# Designing an antibody against a staphylococcal lipoprotein

The target is a putative lipoprotein from Staphylococcaceae, possibly a single domain of it. Its binding site is rich in charged residues and spans a helix face, strands and neighboring loops.

Target sequence: MKKWCVLLLSIMFLLAACGQKYDTEINEVTKLEKADRDNSKKVDRKNSNFYVYEGGNVIVMSYQSLAGGTSIRSHLYKKNETTDKYEEDRNINAKKYMKNNEPDYKEENLKE

Starting antibody Fv: VH: EVTLKESGPALVKPTQTLTLTCTFSGFSLSTSNMAVGWIRQPPGKALEWLANIYSNDDKSYNPSLKNRLTISKDTSKNQVVLTMTNMDPVDTATYYCARIQSQAFDVWGQGTMVTVSS VL: DIQMTQSPSSLSASVGDRVTITCLASEDILSYFAWYQQKPGKAPKLLIYAASHLQSGVPSRFSGSGSGTDYTLTISSLQPEDFATYYCQQVLFLPWTFGGGTKVEIK

All structures and binding effects described here are computed, not measured. H: and L: mark the antibody's heavy and light chains, and unprefixed residues belong to the target. Numbering is sequential along each chain. Each trial modifies the baseline, the best design so far, and only improvements carry forward.

## Trial 1

What happens with proline in place of H:Asp58 and glutamine in place of L:Tyr32?

Result: Predicted binding is greatly reduced. In the baseline, H:Asp58 forms a salt bridge with Arg90, while L:Tyr32 rests against Glu28, Leu32 and Lys85 and hydrogen-bonds to Glu28 and the Tyr86 backbone. The variant cannot be placed reliably, and either swap could be responsible.

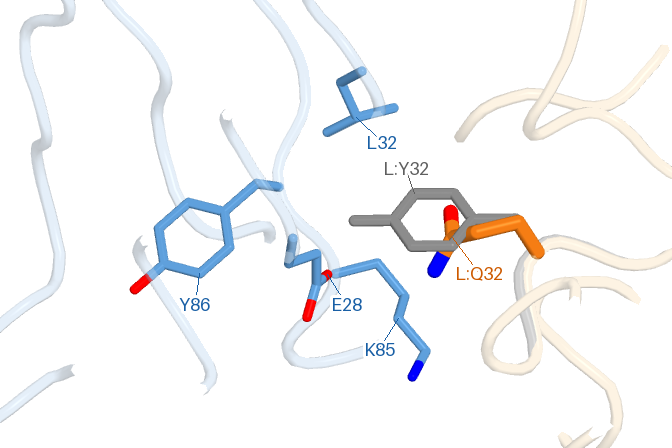
Glutamine (orange) in place of L:Tyr32 (gray), overlaid on the baseline pose, with target Glu28, Leu32, Lys85 and Tyr86 (blue). In every panel, a dashed line is a polar contact in that particular model; the description keeps to bonds found in a majority of the models.

## Trial 2

How does tyrosine in place of L:Ser31 fare?

Result: The swap is predicted to be harmful. Tyrosine packs against Lys85, which serine only grazes, but hydrogen bonds from H:Thr31 to Asn91 and H:Gln103 to Tyr86 disappear. The larger ring may shift the antibody's seating.

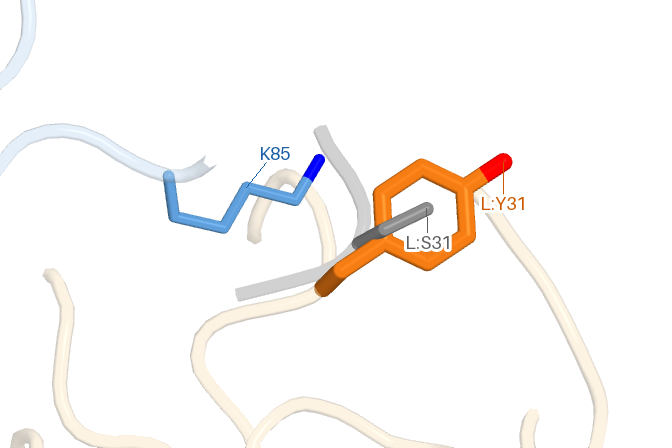
Tyrosine in place of L:Ser31, with Lys85.

## Trial 3

What follows from arginine in place of H:Thr31 and lysine in place of H:Tyr54?

Result: Predicted binding is reduced. Their respective contacts with Asn91 and Arg90 vanish, as does H:Asn33's hold on Glu88 through Arg90. Added positive charge near Arg90, or loss of the aromatic ring, may be responsible.

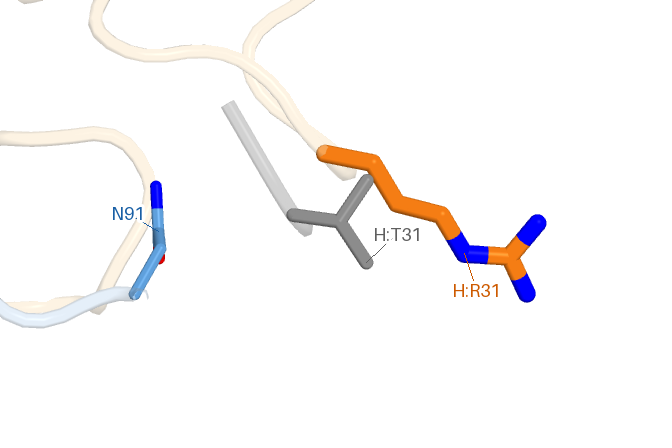
Arginine in place of H:Thr31, with Asn91.

## Trial 4

What about tyrosine in place of H:Gln101 and phenylalanine in place of L:His53?

Result: Predicted binding is essentially unchanged, so the baseline stays. Neither residue at H:101 engages the target steadily. Phenylalanine keeps histidine's packing against Thr82 and Thr83 without its hydrogen bond to the Thr82 backbone, suggesting that bond is dispensable.

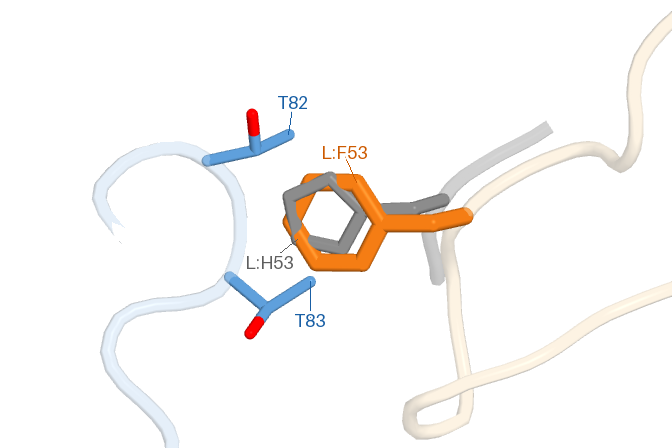
Phenylalanine in place of L:His53, with Thr82 and Thr83.

## Trial 5

How do valine in place of L:Leu30, threonine in place of L:Ser31, leucine in place of L:Tyr32 and isoleucine in place of L:Leu94 fare?

Result: The set is predicted to be harmful. L:Val30 trades Glu28 and Lys85 for Lys31, and L:Ile94 loses Ala35 and Asp36. Tyrosine's network shrinks to a glancing contact between L:Leu32 and the target's Leu32. A new hydrogen bond from L:Thr31 to Lys85 apparently cannot compensate.

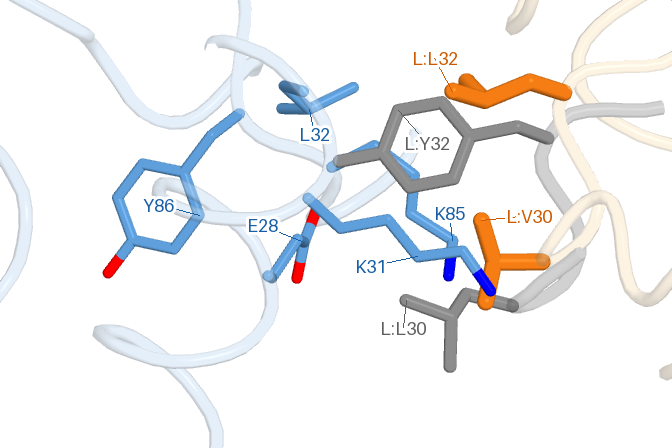
Leucine in place of L:Tyr32 and valine in place of L:Leu30, with Glu28, Lys31, Leu32 and Lys85.

## Trial 6

What comes of tryptophan in place of H:Asn33 and serine in place of L:Ala50?

Result: Predicted binding is reduced. Tryptophan lies against Lys78 and Glu87 through Asp89 but lacks asparagine's hydrogen bonds to the Glu88 and Arg90 backbones. Serine keeps alanine's Thr83 contact. Broader packing seems a poor substitute for those bonds, though neither swap is tested alone.

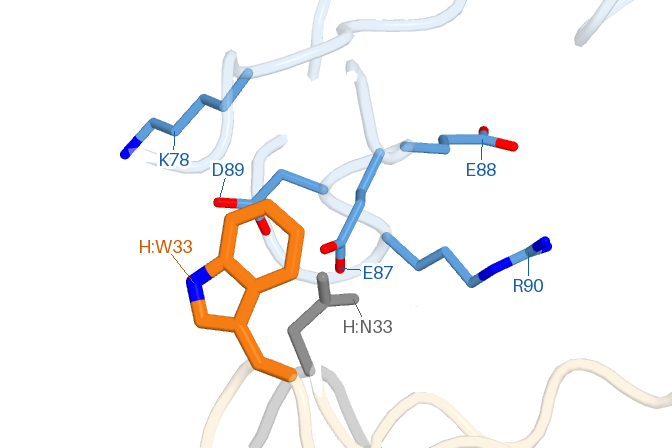
Tryptophan in place of H:Asn33, with Lys78 and Glu87 through Arg90.

## Trial 7

What happens with aspartate in place of H:Ser102 and valine in place of L:Leu94?

Result: This pair is predicted to be very harmful. The original serine hydrogen-bonds to Asn80, and the leucine touches Ala35 and Asp36. No dependable model of the new complex emerges, so repulsion between the aspartate and nearby Glu87 is only a possibility.

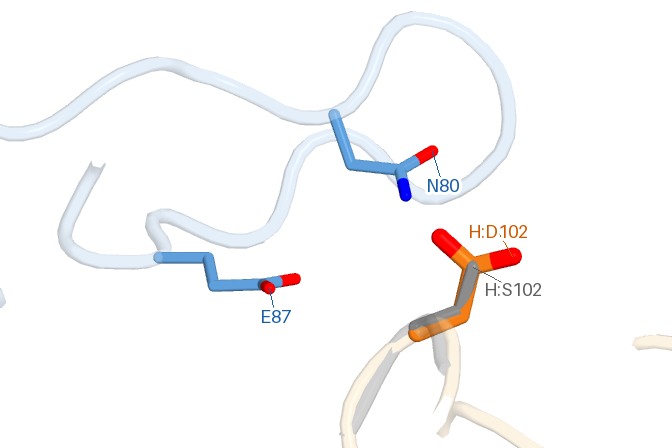
Aspartate in place of H:Ser102, overlaid on the baseline pose, with Asn80 and Glu87.

## Trial 8

What about aspartate in place of H:Asn56, proline in place of H:Ser102, valine in place of L:Leu30 and leucine in place of L:Tyr32?

Result: Predicted binding is sharply reduced. The swaps alter contacts spanning Arg90, Asn80, Glu28 and Lys85 and remove two hydrogen-bonding hydroxyls. The variant's placement is too uncertain to identify a cause.

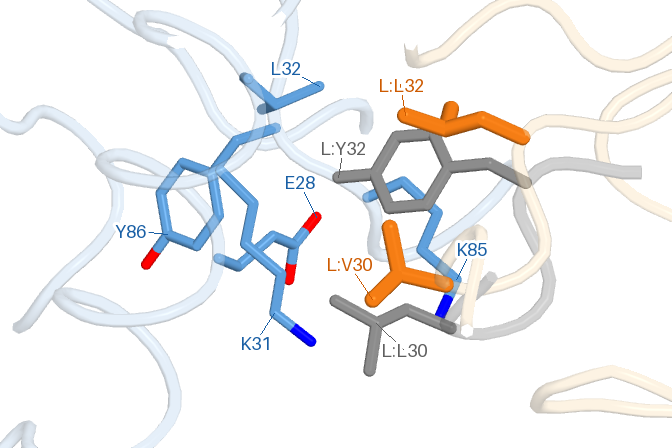
Leucine in place of L:Tyr32 and valine in place of L:Leu30, with Glu28, Leu32, Lys85 and Tyr86.

## Trial 9

How do glutamate in place of H:Tyr54 and tryptophan in place of L:Tyr32 fare?

Result: Together they are predicted to be severely harmful. Glutamate removes the ring lying against Arg90, while tryptophan adds bulk and drops a hydroxyl beside Glu28 and Lys85. Either could matter, but the new contacts cannot be modelled confidently.

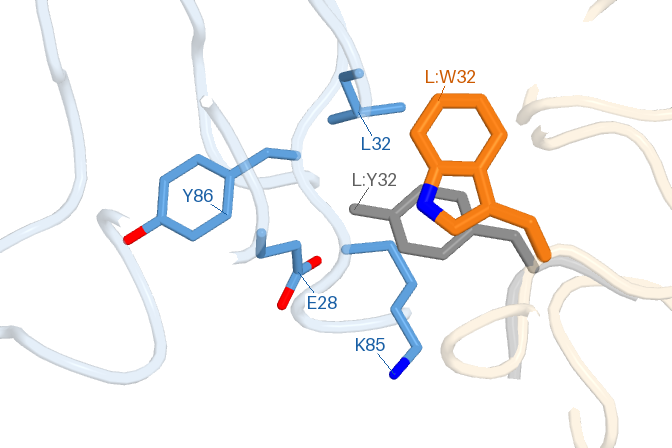
Tryptophan in place of L:Tyr32, overlaid on the baseline pose, with Glu28, Leu32, Lys85 and Tyr86.

## Trial 10

What does lysine in place of L:Leu94 do?

Result: Predicted binding is improved, and this becomes the baseline. Leucine merely touches Ala35 and Asp36, whereas lysine keeps the Ala35 contact and forms a salt bridge with Asp36. That charge pairing plausibly outweighs the loss of H:Thr31's backbone hydrogen bond to Asn91.

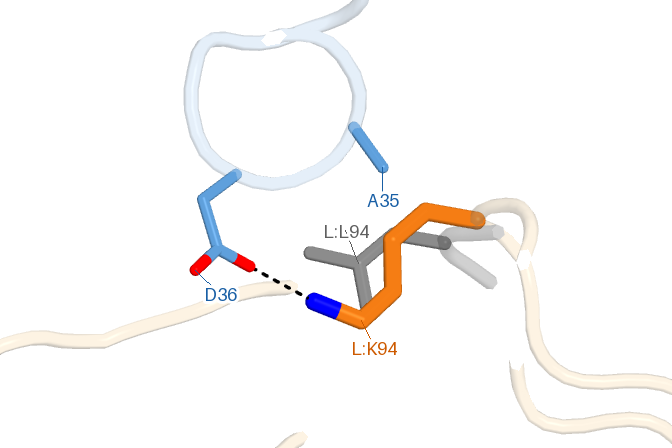
Lysine in place of L:Leu94, with Ala35 and Asp36.

## Trial 11

How does phenylalanine in place of L:Leu92 fare?

Result: It is predicted to be harmful. Both side chains meet Lys31 and Leu32, but H:Gln103 loses its bond to Tyr86, L:Leu30 leaves Glu28, and L:Lys94 leaves Ala35. In this baseline, accommodating the ring may disturb other contacts.

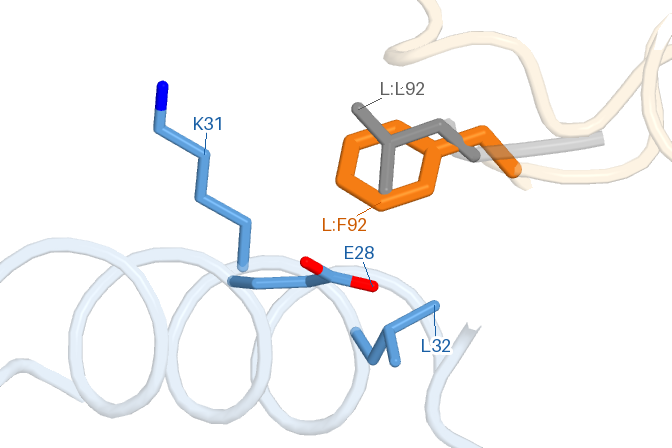
Phenylalanine in place of L:Leu92, with Glu28, Lys31 and Leu32.

## Trial 12

What follows from arginine in place of H:Tyr54 and asparagine in place of H:Ser102?

Result: Predicted binding is greatly reduced. Asparagine hydrogen-bonds to Asn80, which serine only brushes in this baseline, and reaches Thr82 and Thr83. However, both H:54 and H:Asn56 lose Arg90, and H:Ser55 loses Asn91. Losing the ring beside Arg90, perhaps compounded by charge repulsion, is a plausible cause.

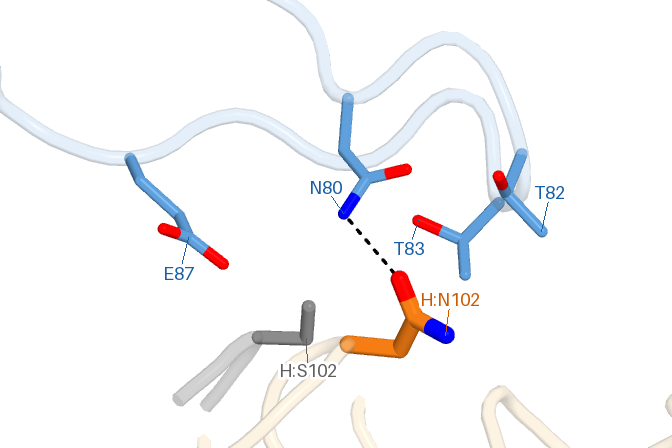
Asparagine in place of H:Ser102, with Asn80, Thr82, Thr83 and Glu87.

## Trial 13

What about valine in place of H:Ile100, histidine in place of H:Gln103, isoleucine in place of L:Leu92 and tyrosine in place of L:Phe93?

Result: The set is predicted to be harmless but no improvement, so the baseline stays. H:100 still makes no steady contact, and histidine reproduces glutamine's contacts with Tyr86 and Glu87. L:Ile92 loses Lys31 while L:Tyr93 settles against Ala35, possibly an even trade.

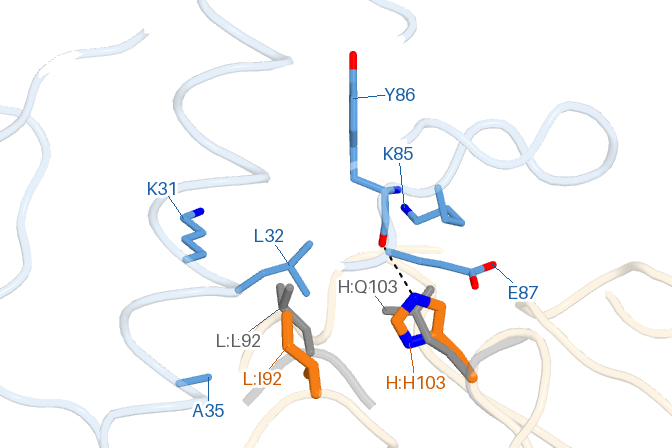
Histidine in place of H:Gln103 and isoleucine in place of L:Leu92, with Lys31, Leu32, Tyr86 and Glu87.

## Trial 14

What comes of isoleucine in place of L:Leu30 and methionine in place of L:Tyr49?

Result: The pair is predicted to be helpful and joins the baseline. Isoleucine retains Glu28 and Lys85 and adds Lys31, while methionine, in the framework, keeps the Thr83 contact. The L:Asp28 backbone now bonds to Lys31, and L:Leu92 and L:Phe93 take over Ala35 from L:Lys94. A closer fit along the helix may explain the gain, though neither swap is isolated.

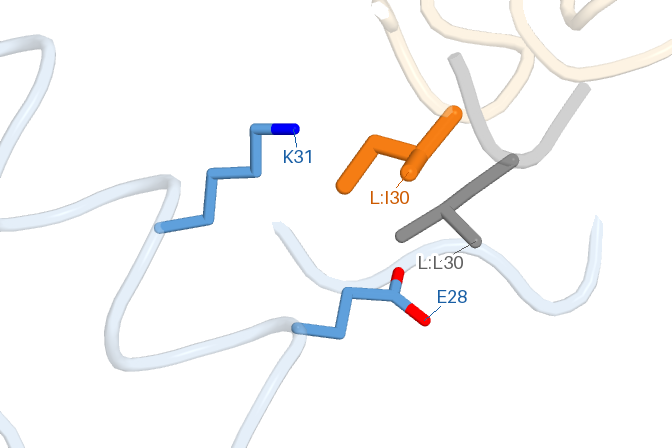
Isoleucine in place of L:Leu30, with Glu28 and Lys31.

## Trial 15

How do alanine in place of H:Ser60, arginine in place of H:Gln103, phenylalanine in place of L:Leu92 and asparagine in place of L:Pro95 fare?

Result: Predicted binding is improved, and all four carry forward. The contacts do not explain why. H:60 and L:95 make no steady contact before or after, and phenylalanine keeps leucine's partners. Arginine stays against Glu87, perhaps favored by its charge, but loses the Tyr86 bond. Even L:Lys94's salt bridge disappears. Given Trial 11, phenylalanine either depends on its surroundings or is offset by the other swaps.

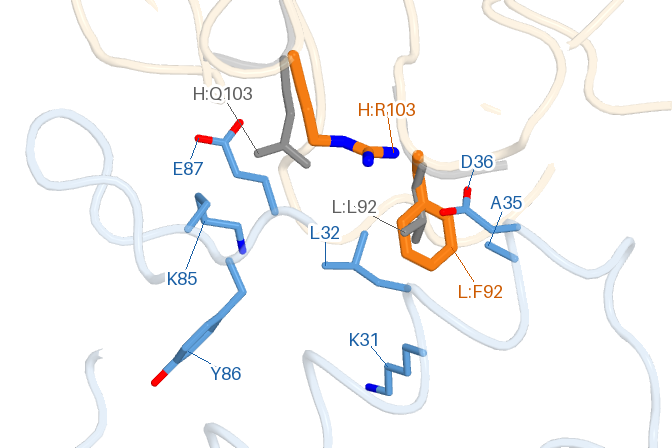
Phenylalanine in place of L:Leu92 and arginine in place of H:Gln103, with Lys31, Leu32, Ala35 and Glu87.

## Trial 16

What happens with glutamate in place of H:Asp58 and threonine in place of L:His53?

Result: Predicted binding is about unchanged, and neither swap is kept. Glutamate preserves the Arg90 salt bridge, though it approaches acidic Asp36 as well as Glu88. Threonine covers Thr82 and Thr83 as histidine does, so both seem to fill the existing roles.

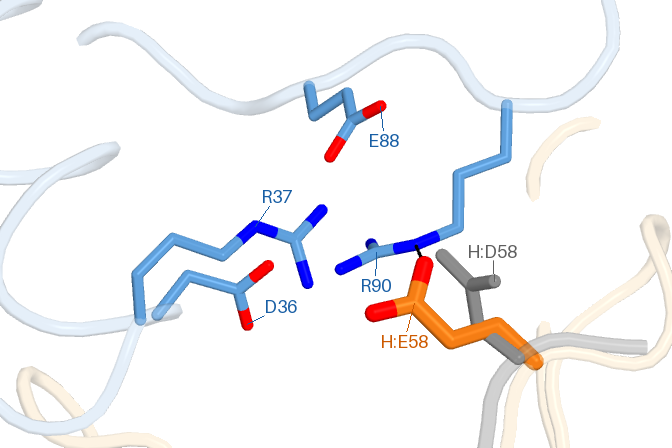
Glutamate in place of H:Asp58, with Asp36, Glu88 and Arg90.

## What this target wants

The best design comes from Trial 15, with predicted binding greatly improved over the start. It carries H:Ala60, H:Arg103, L:Ile30, L:Met49, L:Phe92, L:Lys94 and L:Asn95.

Final sequence: VH: EVTLKESGPALVKPTQTLTLTCTFSGFSLSTSNMAVGWIRQPPGKALEWLANIYSNDDKAYNPSLKNRLTISKDTSKNQVVLTMTNMDPVDTATYYCARIQSRAFDVWGQGTMVTVSS VL: DIQMTQSPSSLSASVGDRVTITCLASEDIISYFAWYQQKPGKAPKLLIMAASHLQSGVPSRFSGSGSGTDYTLTISSLQPEDFATYYCQQVFFKNWTFGGGTKVEIK

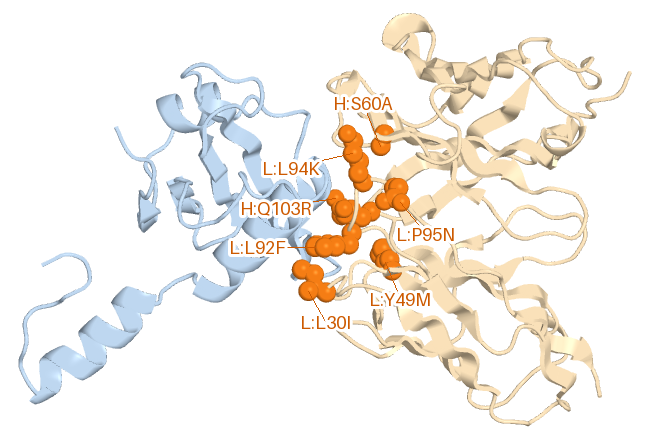
The final complex, with the target pale blue, the antibody pale orange and changed side chains as orange spheres.

The predictions favor keeping L:Tyr32, which links the helix to Lys85 and Tyr86, and the group around Arg90: hydrogen-bonding H:Asn33, aromatic H:Tyr54 and an acid at H:58. Small, polar H:Ser102 appears to suit Asn80. Along the helix, they favor hydrophobic side chains at L:30, L:92 and L:93, plus lysine at L:94 near Asp36, the only swap predicted to help on its own. L:53 and H:103 accept varied side chains that preserve their packing.

The predictions discourage tyrosine at L:31, tryptophan at H:33, charged residues at H:54, and replacing L:Tyr32 or H:Ser102, although all but the first warning rest on combined swaps. Extra bulk deserves caution, since a contact gained locally can accompany losses elsewhere.